Scientist: How does a small protein grip a site that is acidic on one side and partly basic on the other, with nonpolar patches between the charges? That is the problem a minibinder faces on this TraR/DksA C4-type zinc finger protein from Actinomycetota.

The target is: MPNDAALAGPRAKLEEERDHLSQQLTDLGYGADGRLSFDQNFADSSQVTAERGEAEALATSLQESLDEVTEALGKLDAGTYGTCETCGKPISAARLEAKPAARDCIECASKR

The starting binder is: SLLEKAIVEFIAEMYKDGYIENIEDPDDIEKSLRIATELRQMIVKSSENLYYLVRRLDKVLDKLFYKEAQ

A model of the two together, with the target as the first chain:
């Protein structure tokens, strides 16, 4: 039953999230290497008042999320998607539907 | 935006006065999970830059799933 059709839904969701995260990093002035462009204008016409430190924190969080999504896509390719990284038990379908890039079952996530 | 407001208000309600910890009706847990899941999917599909809310919403989802597992 774990055929390409059964995994098409999670893959599509992960690819959409990957594309969205990549676009948001680009909008912040970050390249693929995660470095902030000094041409980034924090005081544009939208009246964004965030300091450089806040923009860097957001970009770091976005990059971490992108890394998790990329790893989940790799797990789909390897046939290991949906397995808790900590205990090896399956991650519930409902949890994966809500958070397609989830790395841990809810029990292991709750201990962190 | 209406989406941003809905997400912020939902998150605030979930944290108010230990709401999730005090849910007694399993149907309320399931309803809250469904709403949170849908809101998260809307962030991903939105042209708005709302992804800064995803981490907060994910914590709410974890709390709800943990409560459901109790």
């Amino acid at each position: 039953m774990p055929n390409d059709a059964a995994l098409a839904g999670p893959r599509a969701k992960l690819e959409e999230e990957r594309d969205h995260l990549s676009q948001q990093l680009t909008d912040l002035g970050y390249g693929a290497d995660g470095r902030l462009s000094f041409d980034q204008n924090f005081a544009d016409s939208s009246q964004v008042t965030a300091e450089r430190g806040e923009a860097e924190a957001l970009a770091t969080s976005l990059q971490e999320s992108l890394d998790e999504v990329t790893e989940a896509l790799g797990k789909l390719d390897a046939g290991t998607y949906g397995t808790c990284e900590t205990c090896g038990k399956p991650i519930s379908a409902a949890r994966l539907e809500a958070k397609p890039a989830a790395r841990d079952c809810i029990e292991c996530a709750s201990k962190r | 935006s209406l989406l941003e407001k809905a997400i912020v208000e939902f998150i605030a309600e979930m944290y108010k006065d230990g709401y999730i910890e005090n849910i007694e009706d399993p149907d309320d847990i399931e309803k809250s999970l469904r709403i949170a899941t849908e809101l998260r999917q809307m962030i991903v599909k939105s042209s708005e830059n709302l992804y800064y809310l995803v981490r907060r919403l994910d914590k709410v989802l974890d709390k709800l799933f943990y409560k459901e597992a109790q």

Colleague: Every structure and outcome here is computed, with no experiment to confirm it. The starting binder is our first reference, the best design so far, on which each step builds. Its second and third helices face the target, and all mutations are in the binder.

Scientist: What does phenylalanine in place of Leu2 do?

Colleague: Predicted affinity is about the same. Neither side chain makes lasting contact with the target from this spot in the first helix, and the reference keeps leucine.

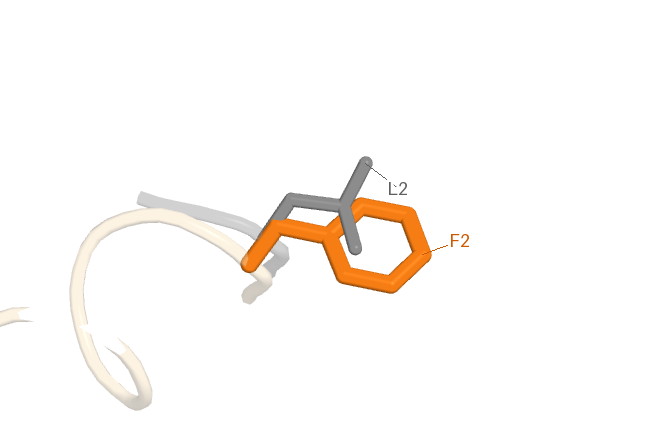
Phenylalanine (orange) in place of Leu2 (gray), with no target residue, otherwise blue, near enough to draw. These views use one predicted model apiece and draw its polar contacts as dashes; the text counts only contacts that most of the models share.

Scientist: And methionine in place of Val44, serine in place of Tyr51, aspartate in place of Leu61 and leucine in place of Ala69?

Colleague: Predicted affinity is far lower, and the binder has no reliable placement. In the reference, Tyr51 of the third helix hydrogen-bonds to target Glu17 and lies against target His20, Leu21, Leu62 and Ser65. Binder Leu61 rests on target Ala98 and Lys99. Losing nonpolar surface at both spots may hurt, but no mutation is isolated.

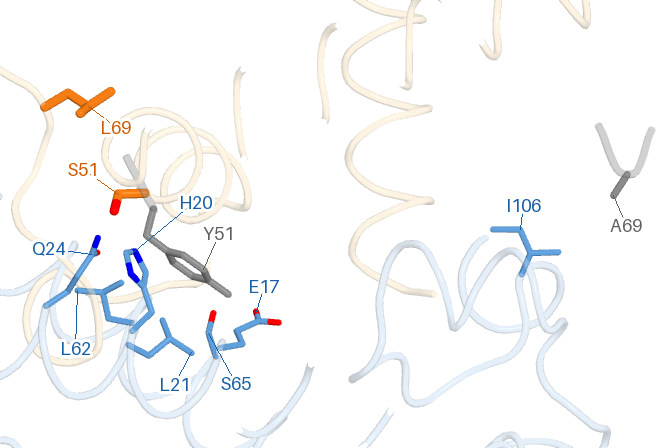
Serine in place of Tyr51 and leucine in place of Ala69, overlaid on the reference pose near target Glu17, Leu21 and Ile106.

Scientist: What about histidine in place of Thr37, lysine in place of Val44, tryptophan in place of Asp62 and tyrosine in place of Ala69?

Colleague: That step is predicted to weaken binding greatly, leaving no trustworthy arrangement. Binder Asp62 forms salt bridges with target Arg95 and Lys99, which tryptophan cannot do. Larger side chains might also crowd the second helix, where Thr37 meets target Ala98 and Val44 meets target Glu16 and Glu17.

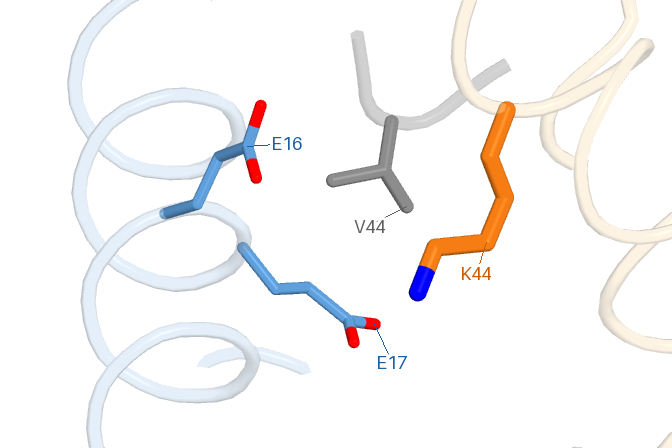
Lysine in place of Val44, overlaid on the reference pose beside target Glu16 and Glu17.

Scientist: Suppose we have methionine in place of Tyr15, aspartate in place of Gly18, arginine in place of Asn22 and serine in place of Ala69?

Colleague: Predicted affinity is higher, and this becomes the reference. Ala69 grazes target Ile106, while serine grazes target Glu107 too. The other positions, in the first helix and following loop, have no steady contact before or after, so the interface does not explain the gain.

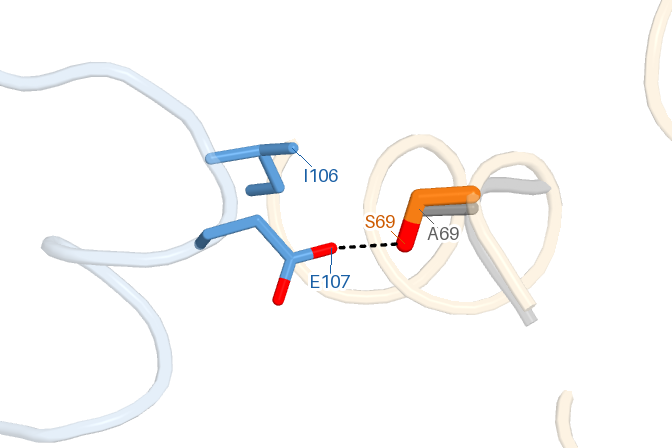
Serine in place of Ala69, with target Ile106 and Glu107.

Scientist: How about isoleucine in place of Thr37, asparagine in place of Tyr51, glutamate in place of Asp58 and isoleucine in place of Leu61?

Colleague: Together they are predicted to weaken binding. Positions 37 and 58 keep their target partners, Ala98 and Lys99 respectively, but position 61 loses Ala98. Asn51 hydrogen-bonds to target Ser61 and Ser65 while giving up much of the ring's packing. Elsewhere, binder Asn49 loses its hydrogen bond to target Gln24, and binder Ile43 gains a backbone one to target His20. This step alone cannot assign the cost.

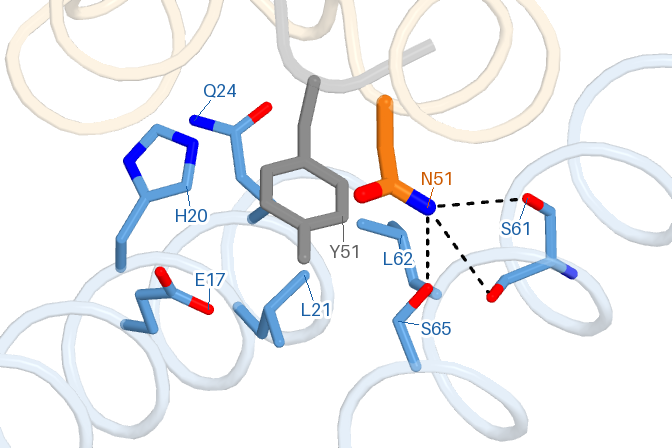
Asparagine in place of Tyr51, with target Glu17, Ser61, Leu62 and Ser65.

Scientist: And asparagine in place of Tyr51 by itself?

Colleague: Predicted affinity is essentially unchanged, so tyrosine stays. Asparagine again bonds to target Ser61 and Ser65 and touches Leu62, while binder Ser46 and Asn49 gain backbone hydrogen bonds to target His20 and Gln24. These polar contacts plausibly compensate for the ring, suggesting that the previous loss involves the accompanying mutations.

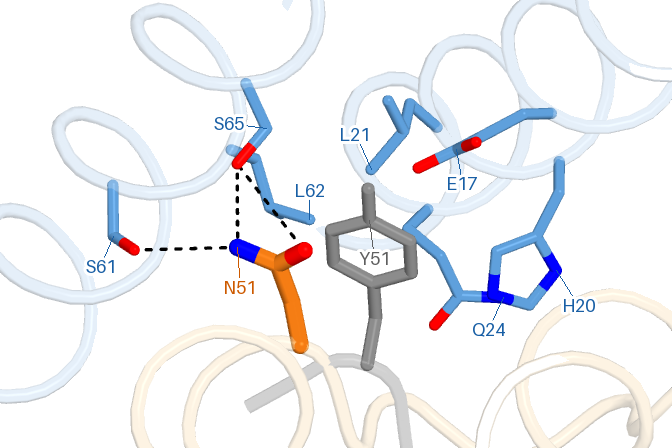
Asparagine in place of Tyr51, among target His20, Gln24, Ser61 and Ser65.

Scientist: What follows from glutamine in place of Ile43, lysine in place of Val44, threonine in place of Tyr51 and phenylalanine in place of Leu61?

Colleague: Much lower predicted affinity, with no dependable pose. Ile43 only brushes target His20, but Val44, Tyr51 and Leu61 all fit against the target. Reshaping them together may spoil that fit.

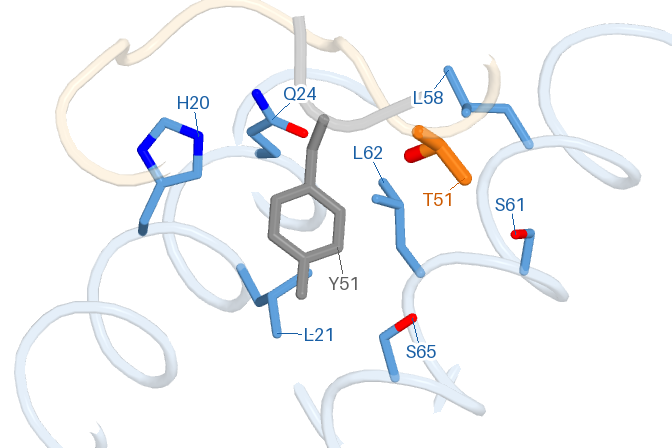
Threonine in place of Tyr51, overlaid on the reference pose near target Leu21, Leu58 and Leu62.

Scientist: What does alanine in place of Lys5 do?

Colleague: It is predicted to strengthen binding, and it joins the reference. Neither residue holds a target contact. Alanine favors helices and might steady the first one, but that is only an inference.

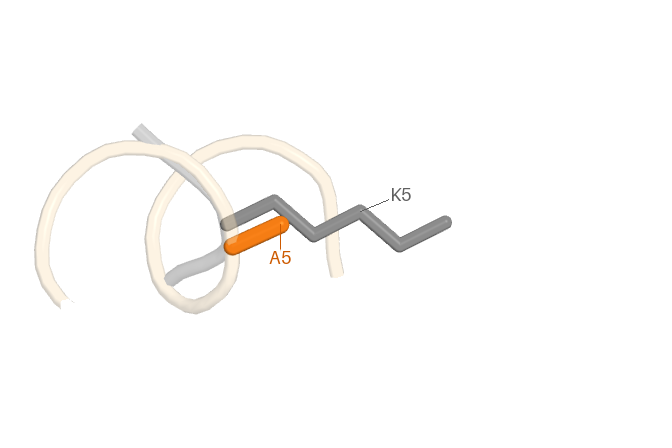
Alanine in place of Lys5, with no target residue within drawing range.

Scientist: And arginine in place of Lys67?

Colleague: Predicted affinity is far lower. The charge is preserved, and neither side chain steadily engages the target from this third-helix position, so the contacts leave the drop unexplained.

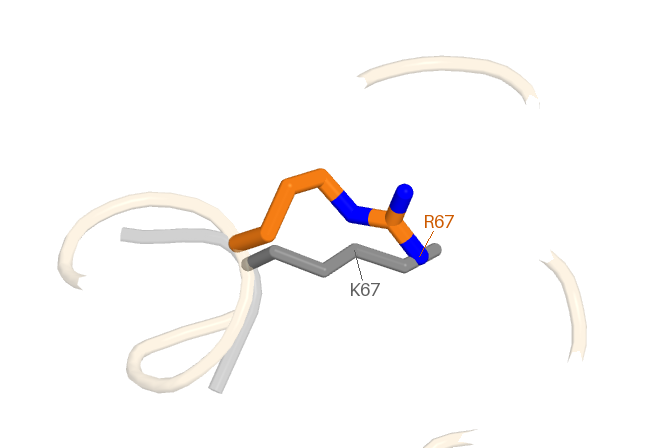
Arginine in place of Lys67, with no target residue close enough to show.

Scientist: What about arginine in place of Tyr51?

Colleague: This mutation is predicted to weaken binding sharply. Arginine makes a salt bridge with target Glu17 and still meets Leu21 and Leu62, but loses target His20 and Ser65. Salt bridges also vanish between binder Lys45 and target Glu16, and binder Arg55 and target Glu64. A positive charge looks suited to this acidic region, yet it seems to disturb neighboring pairs.

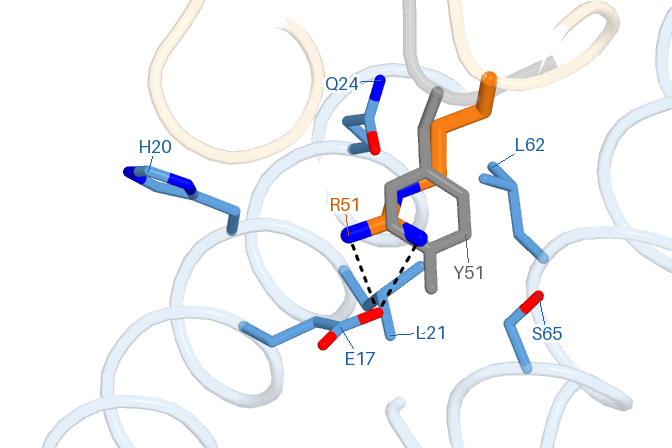
Arginine in place of Tyr51, with target Glu17, His20, Leu21 and Leu62.

Scientist: Take threonine in place of Ile7, asparagine in place of Tyr51, isoleucine in place of Leu61 and alanine in place of Ser69. What happens?

Colleague: Predicted affinity is much lower, and the placement is uncertain. Ile7 has no steady target contact, and Ser69 only a glancing one. Asn51 and Ile61 also occur together in an earlier losing step, which casts suspicion on isoleucine's branched shape near target Ala98 without isolating it.

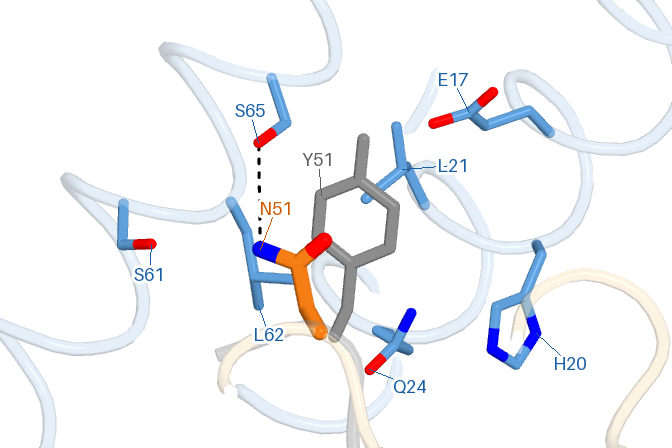
Asparagine in place of Tyr51, near target Glu17, Leu21, Ser61 and Ser65.

Scientist: And glutamine in place of Asn49, glutamate in place of Arg55, asparagine in place of Asp62 and glutamate in place of Tyr66?

Colleague: The set is predicted to weaken binding greatly. Loop position 49 lets go of target Gln24. Arg55 pairs with target Glu64 and Glu68 and hydrogen-bonds to Ser65, whereas glutamate, probably repelled, keeps none of this. Asn62 trades the salt bridges for a hydrogen bond to target Arg95, while Glu66 still lies on target Ile106 and Ser110. Contacts shift along the second helix too. Lost charge pairing is a likely contributor.

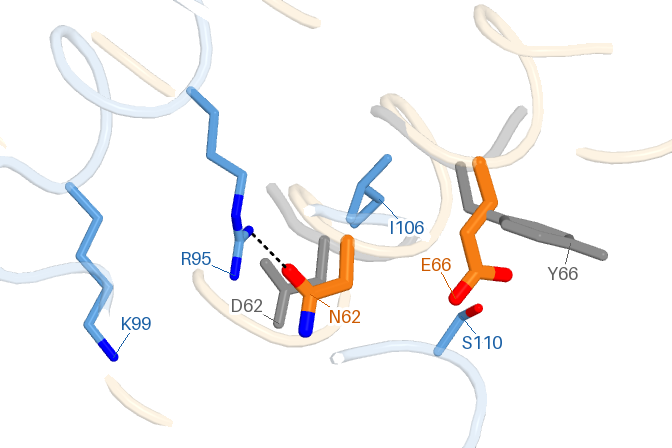
Asparagine in place of Asp62 and glutamate in place of Tyr66, with target Arg95, Lys99, Ile106 and Ser110.

Scientist: How about leucine in place of Arg40, glutamate in place of Leu50, and isoleucine in place of both Tyr51 and Phe65?

Colleague: Predicted affinity is far lower, with no convincing complex. Leu50 only skims target Gln24, but Arg40 pairs with target Glu17, and Phe65 covers target Ala94, Arg95, Ala98 and Ile106. Removing that charge and both rings could loosen both ends of the interface.

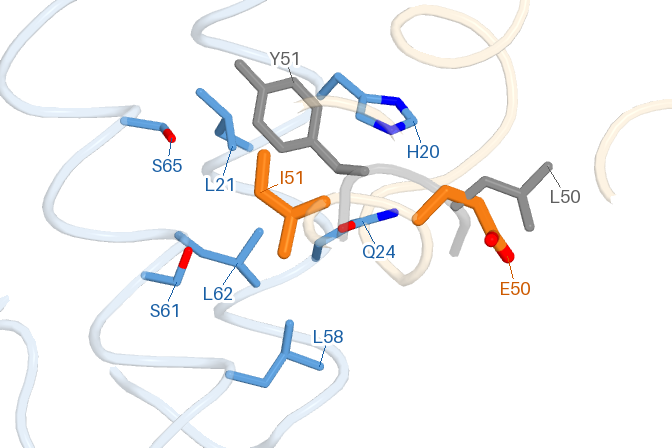
Isoleucine in place of Tyr51 and glutamate in place of Leu50, overlaid on the reference pose near target His20, Gln24 and Leu62.

Scientist: What does lysine in place of Glu48 do?

Colleague: It is predicted to weaken binding. This loop glutamate lightly touches target His20 and Gln24, while lysine brushes only His20. Binder Tyr51 also exchanges packing against target Ser65 for Gln24, so the cost may be indirect.

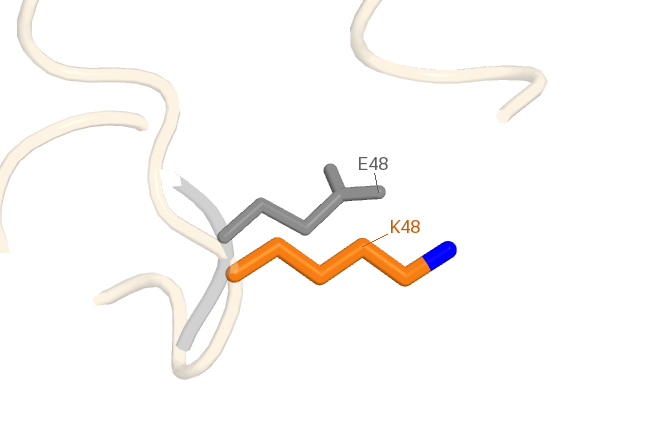
Lysine in place of Glu48, with no target residue near enough to appear.

Scientist: And asparagine in place of Asp17, glutamate in place of Asp28, alanine in place of Ser32 and arginine in place of Gln41?

Colleague: Predicted affinity is much lower. Gln41, in the second helix, grazes target Lys13 and Glu97, and arginine loses that touch. The others have no steady contact either way, so the interface hardly accounts for so large a loss.

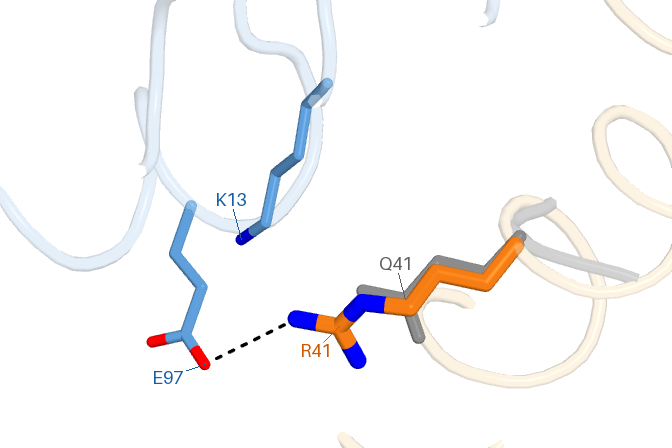
Arginine in place of Gln41, with target Lys13 and Glu97.

Scientist: What about lysine in place of Glu13, glycine in place of Asp18, leucine in place of Ile23 and methionine in place of Tyr51?

Colleague: Predicted affinity is lower. Of these positions, only 51 engages the target. Methionine lies against target Glu17, His20, Leu21 and Gln24, with a backbone hydrogen bond to Gln24, but loses Leu62, Ser65 and the hydrogen bond to Glu17. Binder Asn49 switches its hydrogen bond from target Gln24 to Asp27. The missing hydroxyl may matter, as may the distant mutations.

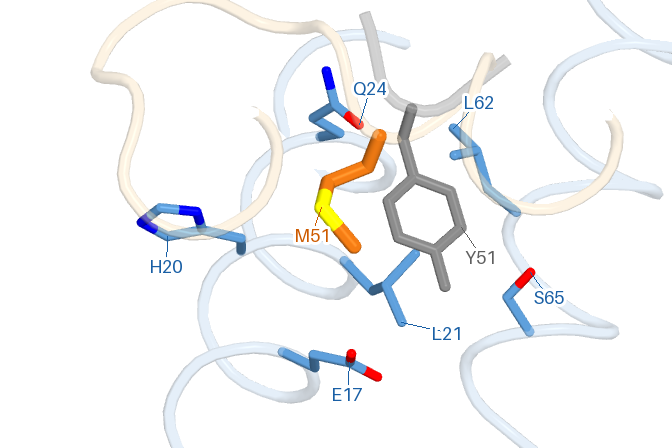
Methionine in place of Tyr51, with target Glu17, His20, Leu21 and Gln24.

Scientist: Which design comes out best?

Colleague: The one with alanine in place of Lys5, methionine in place of Tyr15, aspartate in place of Gly18, arginine in place of Asn22 and serine in place of Ala69. Its predicted affinity is far higher than the starting binder's, and its interface is modelled with confidence.

Its sequence is: SLLEAAIVEFIAEMMKDDYIERIEDPDDIEKSLRIATELRQMIVKSSENLYYLVRRLDKVLDKLFYKESQ

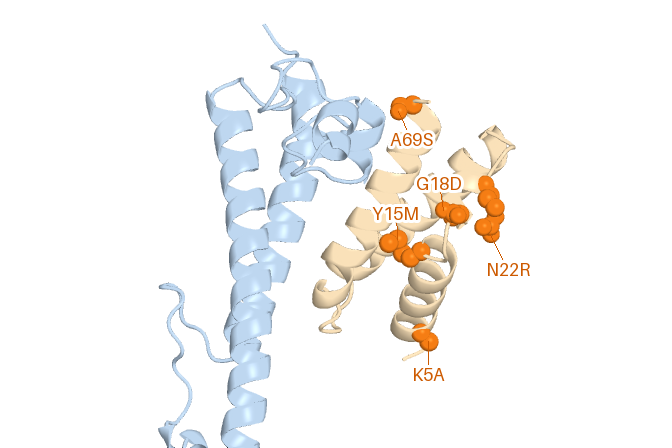
The final complex, with the target pale blue, the binder pale orange and side chains that differ from the start as orange spheres.

Scientist: So what does this target want from a binder?

Colleague: The predictions favor matched charges around close packing. On the acidic side, binder Arg40 and Lys45 pair with target Glu17 and Glu16, and binder Arg55 with target Glu64 and Glu68. Alongside them the binder offers a compact Val44 and a hydrogen-bonding Asn49. Position 51 appears to suit a neutral side chain that can hydrogen-bond, with tyrosine and asparagine about level.

On the other side, binder Asp62 answers target Arg95 and Lys99, while binder Thr37, Leu61 and the rings of Phe65 and Tyr66 cover the patch around target Ala98 and Ile106. Most of these preferences are inferred from contacts and grouped mutations.

The predictions disfavor arginine at binder positions 51 and 67, lysine at 48, and replacing several interface residues at once. They favor preserving the contact face and exploring outside it, where the gains arise, though even a conservative mutation there can sharply lower predicted affinity.